# A Minibinder on the Surface of a DUF2511 Protein

The surface that the binder covered was made of short helical stretches and their neighboring loops, where leucine and valine side chains lay among arginines, aspartates and asparagines. It belonged to a DUF2511 domain-containing protein from Cellulomonas sp. PSBB021.

Target sequence: MFAAVAVLALTSCASESAPTDSISTNGKDLVAAKILEVWPLTVEEGLLECWPDQSVTFTVDDRIYAVNGRARGQLDEHADWADITDIALPGEGVNGSTLDLLDFVSYATNFC

Starting minibinder, 63 residues: DRELLRRIVRIFAEGRKAGRPEEAFYEIVRRTGLSKEQVINILENHVDYKGELFELFERIRAQ

A model of the two together, with the target as the first chain:
């Protein structure tokens, strides 16, 4: 932590309290239930978490991935978060997202 | 509904890449008939919501 950042870090850390809810999510189950047409991630399952500011994250092992735009817009403020697009399957998308990722983001957001 | 979401995100991403996100926002409103708040909510979930977008959306809400 930089001396000049101490105050800003405290302000930013106020948004990192704890998730308000979580659900274990398995891609095969969501596709089988026809909730998604296709699983858009390179990993099969993880934990969706809702945060008080309506950010949504997906945790795989000990890596926290920012899922929706609210979470992805905070990556500069969360050194321990990564962008969900880092584990998205390859495909043509817009603004770094595939179209199949949009369906996953919609599902994840509706959980919250 | 998926087609609508795809169209919204595509229009905005292309406009943002071109340096004209406000034009893209109002194009989405015009094409979809959705309210400004509905479009803001969709974009807040599906694009990188950073400082420049925060300022844009606050300006749009004030209009």
């Amino acid at each position: 932590m930089f001396a000049a950042v101490a105050v800003l870090a405290l302000t930013s850390c106020a948004s990192e309290s704890a998730p308000t809810d979580s659900i274990s999510t398995n891609g095969k189950d969501l596709v089988a239930a026809k909730i998604l047409e296709v699983w858009p991630l390179t990993v099969e399952e993880g934990l969706l978490e809702c945060w008080p500011d309506q950010s949504v994250t997906f945790t795989v092992d000990d890596r926290i991935y920012a899922v929706n735009g609210r979470a992805r817009g905070q990556l500069d403020e969360h050194a321990d978060w990564a962008d969900i697009t880092d584990i998205a399957l390859p495909g043509e998308g817009v603004n770094g997202s595939t179209l199949d990722l949009l369906d996953f983001v919609s599902y994840a957001t509706n959980f919250c | 509904d998926r087609e609508l979401l795809r169209r919204i995100v595509r229009i905005f991403a292309e406009g943002r890449k071109a340096g004209r996100p406000e034009e893209a926002f109002y194009e989405i409103v015009r094409r979809t008939g959705l309210s400004k708040e509905q479009v803001i909510n969709i974009l807040e979930n599906h694009v990188d919501y950073k400082g420049e977008l925060f300022e844009l959306f606050e300006r749009i809400r004030a209009q």

All structures and binding outcomes here were computed, and none was measured. Each step made one edit to the template, meaning the best design up to that point. Residues belong to the binder unless marked as the target's.

## The end of helix 3 and its loop

Step 1 changed aspartate 48 to proline. Asp48, in the loop after helix 3, formed a salt bridge with target Arg72 but also sat near the like charge of target Asp83. The prediction was that, were the binder to take on this edit, binding would improve greatly.

Pro48 rested against target Arg72, while Tyr49 stopped packing against target Gly69. Relief of charge repulsion, a stiffer loop, or both may have outweighed the lost salt bridge. This design became the template.

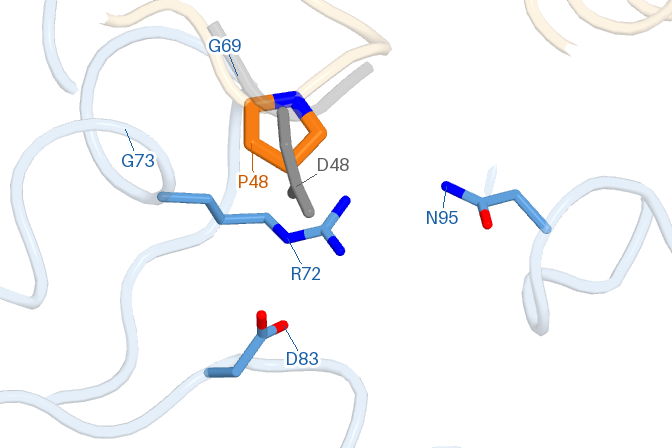
Aspartate 48 to proline, with the old side chain gray, the new one orange, and target Gly69, Arg72, Gly73, Asp83 and Asn95 blue. These views use one predicted model apiece and draw its polar contacts as dashes; some don't hold up in repeat predictions, and the text doesn't count them.

Step 2 changed histidine 46 to phenylalanine. His46, in helix 3, lay against target Leu102 and Val105. Relative to the template, the edit greatly weakened the predicted association. No reliable bound arrangement emerged, so new contacts could not be read. An aromatic ring was apparently not enough, despite the hydrophobic neighbors.

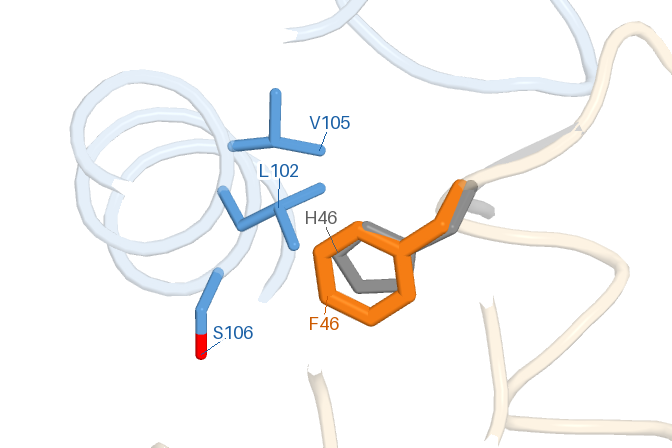
Histidine 46 to phenylalanine, beside target Leu102, Val105 and Ser106.

Step 3 changed histidine 46 to tyrosine, at the same contact with target Leu102 and Val105. Under this edit, computed affinity fell steeply. The binder's placement became uncertain. Tyrosine can form hydrogen bonds, but its greater length may not have fitted.

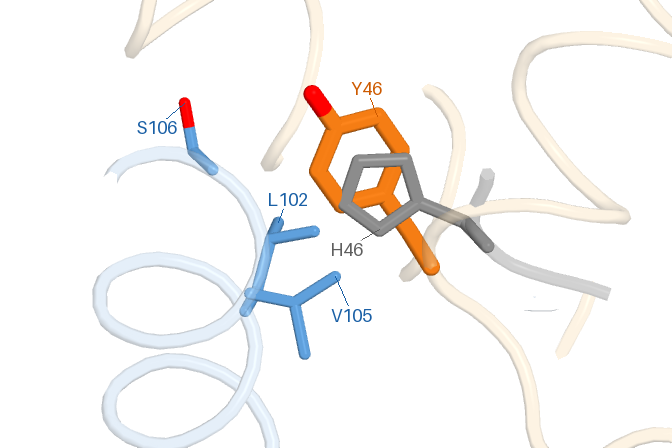
Histidine 46 to tyrosine, beside target Leu102, Val105 and Ser106.

## The faces of helices 1 and 3

Step 4 changed valine 9 to proline in helix 1, where Val9 had no consistent target contact in the template. Placed there, proline shifted predicted binding very unfavorably. The complex could not be modelled with confidence. Proline lacks the backbone hydrogen that a helix uses for bonding, so it probably disturbed helix 1.

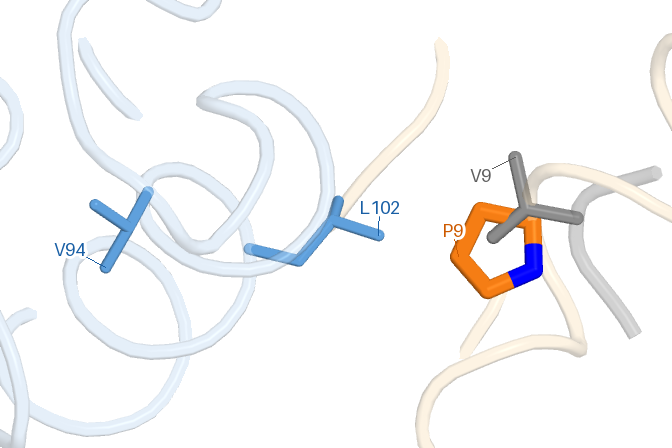
Valine 9 to proline, with target Val94 and Leu102.

Step 5 changed histidine 46 to valine, replacing the ring that met target Leu102 and Val105. Against the target, this made for a much worse predicted binder. Again no dependable placement was found. With both larger and smaller replacements faring badly, the site seemed to need histidine's particular shape and polarity.

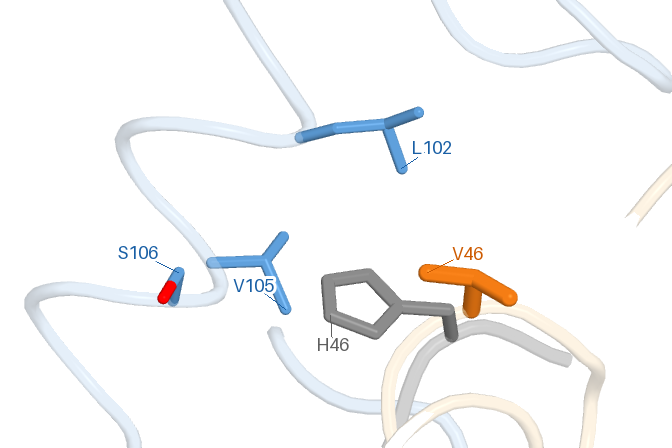
Histidine 46 to valine, beside target Leu102, Val105 and Ser106.

Step 6 changed leucine 5 to phenylalanine. Leu5, in helix 1, only grazed target Leu102 and Ser106. Had the binder adopted this edit, the expected result would have been a large loss of binding. The model gave no trustworthy complex to inspect, but the lightly contacting position may have had no room for a ring.

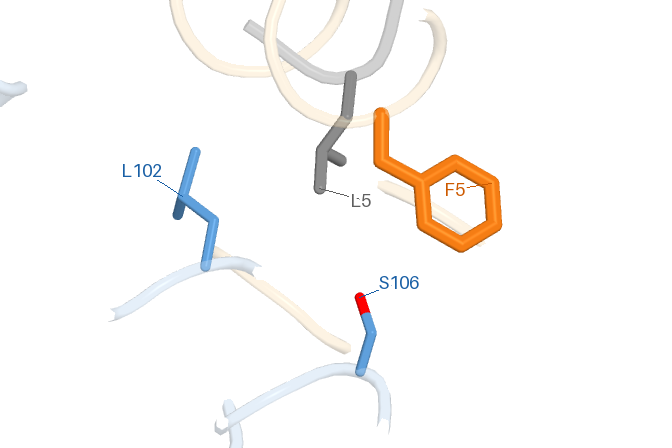
Leucine 5 to phenylalanine, with target Leu102 and Ser106.

Step 7 changed arginine 10 to glutamate. Arg10, also in helix 1, made no lasting contact with the target. Compared with the template, the edit strengthened the modelled association.

Glu10 leaned on target Val94, and Arg2 gained packing against target Leu99. No new salt bridge appeared, so the benefit may have come from better seating of the helix. Glu10 joined Pro48 in the template.

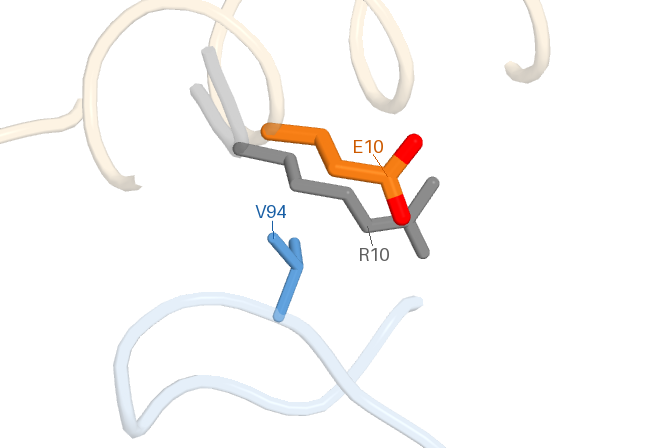
Arginine 10 to glutamate, with target Val94.

Step 8 changed asparagine 41 to histidine in helix 3. Asn41 had no stable partner on the target. With this edit, predicted affinity dropped sharply. His41 found no partner either, but Glu44 lost its backbone hydrogen bond to target Gly69 and its packing against target Arg70. The harm was probably indirect, through a shift in the next turn of the helix.

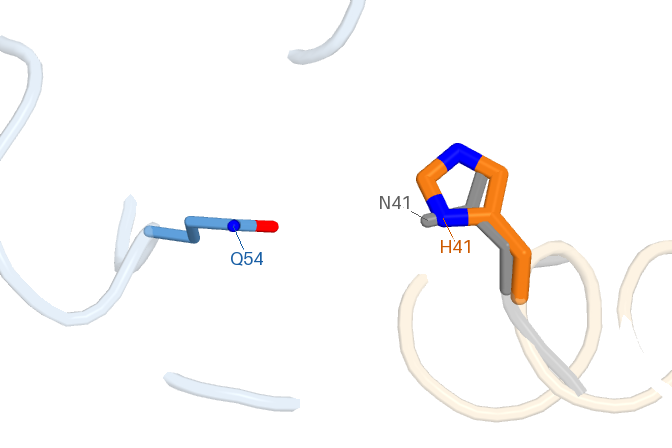
Asparagine 41 to histidine, with target Gln54.

## Around target Arg70, Arg72, Val94 and Asn95

Step 9 changed proline 48 to aspartate, restoring the starting residue where Pro48 lay against target Arg72. In the template, this edit moved computed binding in a strongly unfavorable direction.

The salt bridge to target Arg72 returned, but His46 lost a hydrogen bond that it made to target Ser106 in this template. As in step 1, proline's hold on the loop seemed worth more than the charge pair.

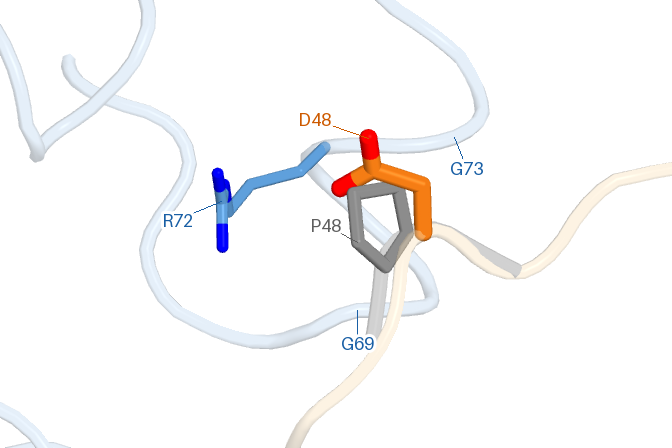
Proline 48 to aspartate, with target Gly69, Arg72 and Gly73.

Step 10 changed glutamate 10 to aspartate, shortening the side chain that touched target Val94. This made for a far poorer binder in the prediction.

Asp10 still reached target Val94, and Arg6 gained contact with target Leu102. On helix 3, however, Glu44 lost its backbone bond to target Gly69 and its packing against target Arg70, and Asn45 lost its hydrogen bond to target Asn68. Negative charge alone thus did not explain the benefit of Glu10, and the shorter residue may have altered how the whole binder sat.

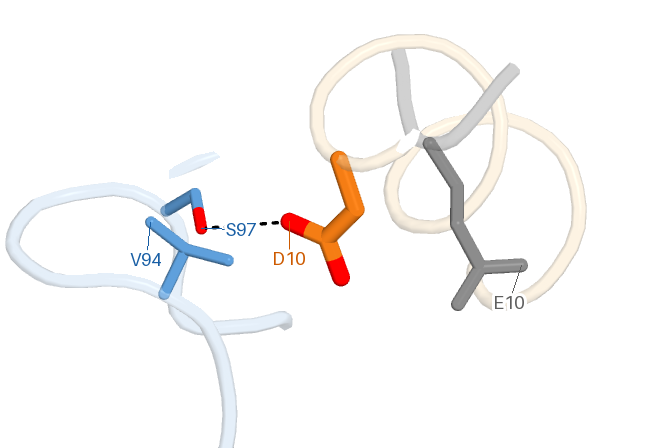
Glutamate 10 to aspartate, with target Val94 and Ser97.

Step 11 changed valine 47 to phenylalanine. Val47, in the loop, brushed target Gly69 and Asn95. Were the binder to take on this edit, the predicted result would be improved binding.

Phe47 touched the same residues just as lightly, and Glu44 lost its backbone bond to target Gly69, so the contacts did not explain the gain. The larger hydrophobic group perhaps supported the loop. Phe47 was carried into the template.

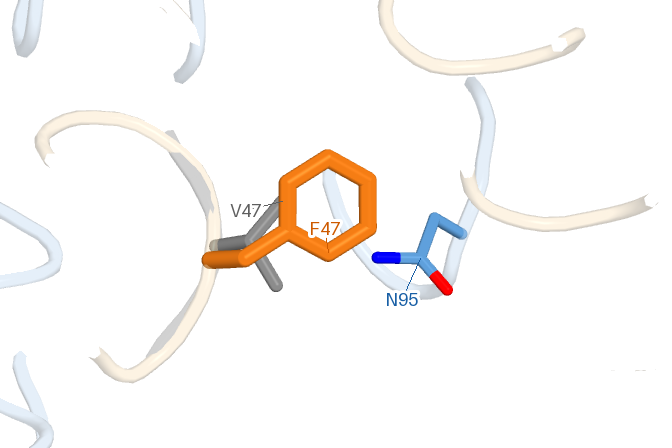
Valine 47 to phenylalanine, with target Asn95.

Step 12 changed glutamate 44 to glycine. Glu44, in helix 3, held target Arg70 through a salt bridge, packing and a backbone hydrogen bond. Relative to the template, the edit severely weakened the computed association.

Of those contacts, only the backbone bond survived. Asn45 also stopped packing against target Asn68, although Arg2 gained packing against target Asp103. Losing the side chain's grip was the likely cause, and glycine may also have loosened the helix.

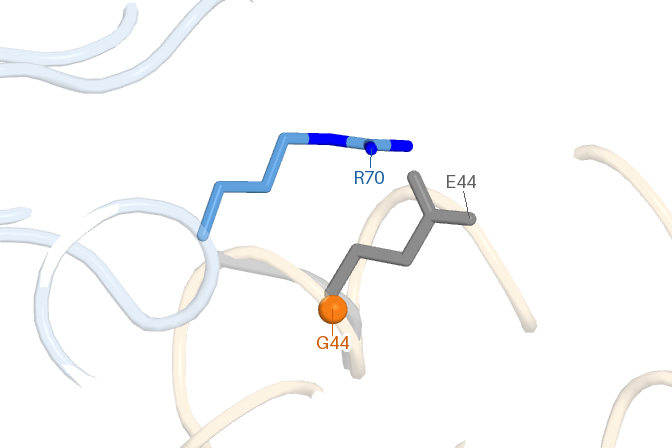
Glutamate 44 to glycine, with target Arg70.

## The loop beside target Asn95 and Asp76

Step 13 changed phenylalanine 47 to threonine, removing the ring that skimmed target Gly69 and Asn95. Under this edit, expected affinity moved far downward. The binder could not be placed reliably. A small polar residue may have deprived the loop of hydrophobic support.

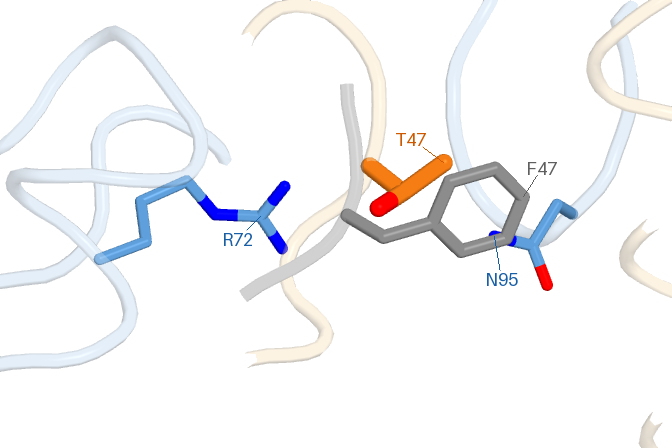
Phenylalanine 47 to threonine, laid onto the template's pose, with target Arg72 and Asn95.

Step 14 changed phenylalanine 47 to leucine, at the same light contact with target Gly69 and Asn95. Placed in the template, leucine shifted predicted binding unfavorably, though less than threonine had. Leu47 kept the glancing contacts, while Asn45 lost its packing against target Asn68. Leucine plausibly supplied only part of the ring's hydrophobic bulk.

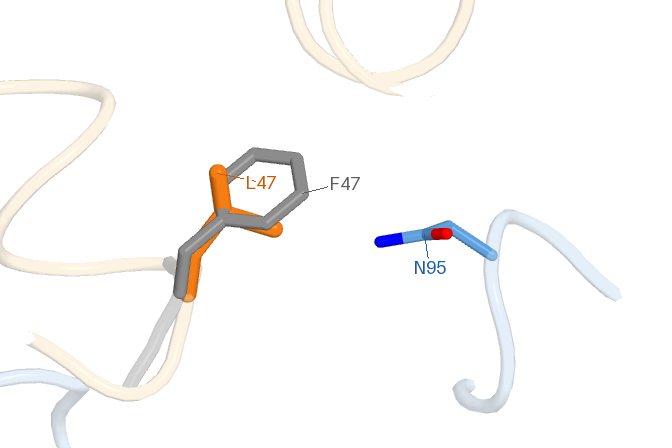
Phenylalanine 47 to leucine, with target Asn95.

Step 15 changed lysine 50 to glutamate. Lys50, in the loop, rested on target Gly73 and formed a salt bridge with target Asp76. The edit made for a worse modelled binder. Glu50 still met target Gly73, and Arg2 gained packing against target Asp103, but the bridge was gone. An acid probably suited the neighborhood of target Asp76 poorly.

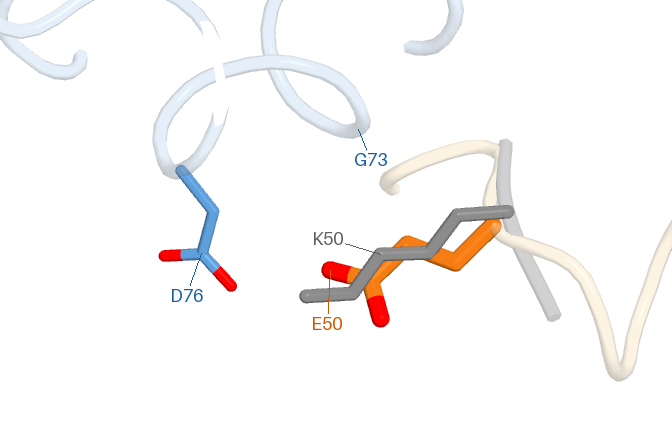
Lysine 50 to glutamate, with target Gly73 and Asp76.

Step 16 changed phenylalanine 47 to histidine, putting a polar ring where Phe47 grazed target Gly69 and Asn95. Had the binder taken this edit, the predicted result would have been a large loss of binding.

His47 formed a hydrogen bond to target Asn95, and Arg2 gained packing against target Asp103. These added contacts did not explain the loss, but the variants at position 47 together suggested a need for nonpolar bulk.

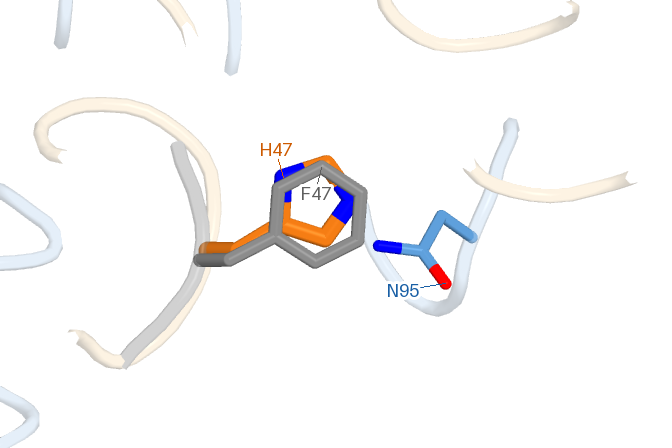
Phenylalanine 47 to histidine, with target Asn95.

## The interface as a whole

The best design carried aspartate 48 to proline, arginine 10 to glutamate and valine 47 to phenylalanine. It was predicted to bind far better than the starting design, and its interface was modelled with confidence.

Final sequence: DRELLRRIVEIFAEGRKAGRPEEAFYEIVRRTGLSKEQVINILENHFPYKGELFELFERIRAQ

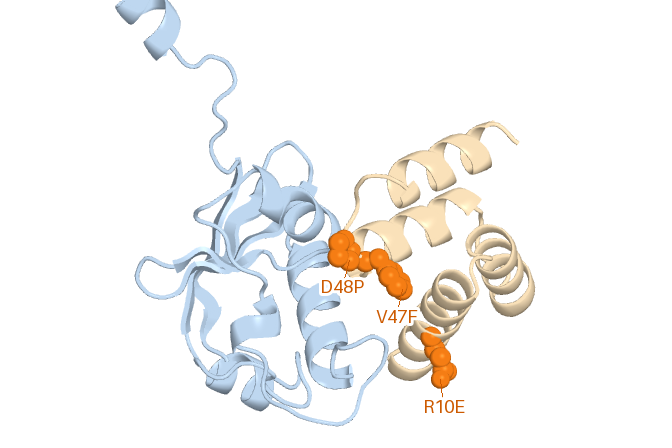
The whole final complex, with the target pale blue, the binder pale orange, and side chains that differ from the start as orange spheres.

The predictions favored a binder anchored by the end of helix 3 and the following loop. Position 44 called for an acidic side chain against target Arg70. Position 46 called for histidine, which lay on target Leu102 and Val105 and hydrogen-bonded to target Ser106. The loop did best with a large nonpolar ring at 47, proline at 48 against target Arg72, and a positive charge at 50 near target Asp76. Asn45 and Tyr49 made backbone bonds to target Gly69, though neither was edited.

On helix 1, the predictions favored leucine at 5 against target Leu102, with valine at 9 and glutamate at 10 against target Val94. The unedited Arg2 bridged to target Glu37, Asp100 and Asp103, and joined Arg6 in covering target Leu99.

They disfavored proline at 9, glycine at 44, phenylalanine at 5, histidine at 41 and every replacement tried for His46. They also argued against a shorter acid at 10, acids at 48 or 50, and smaller or polar residues at 47, even where the replacement offered a new salt bridge or hydrogen bond.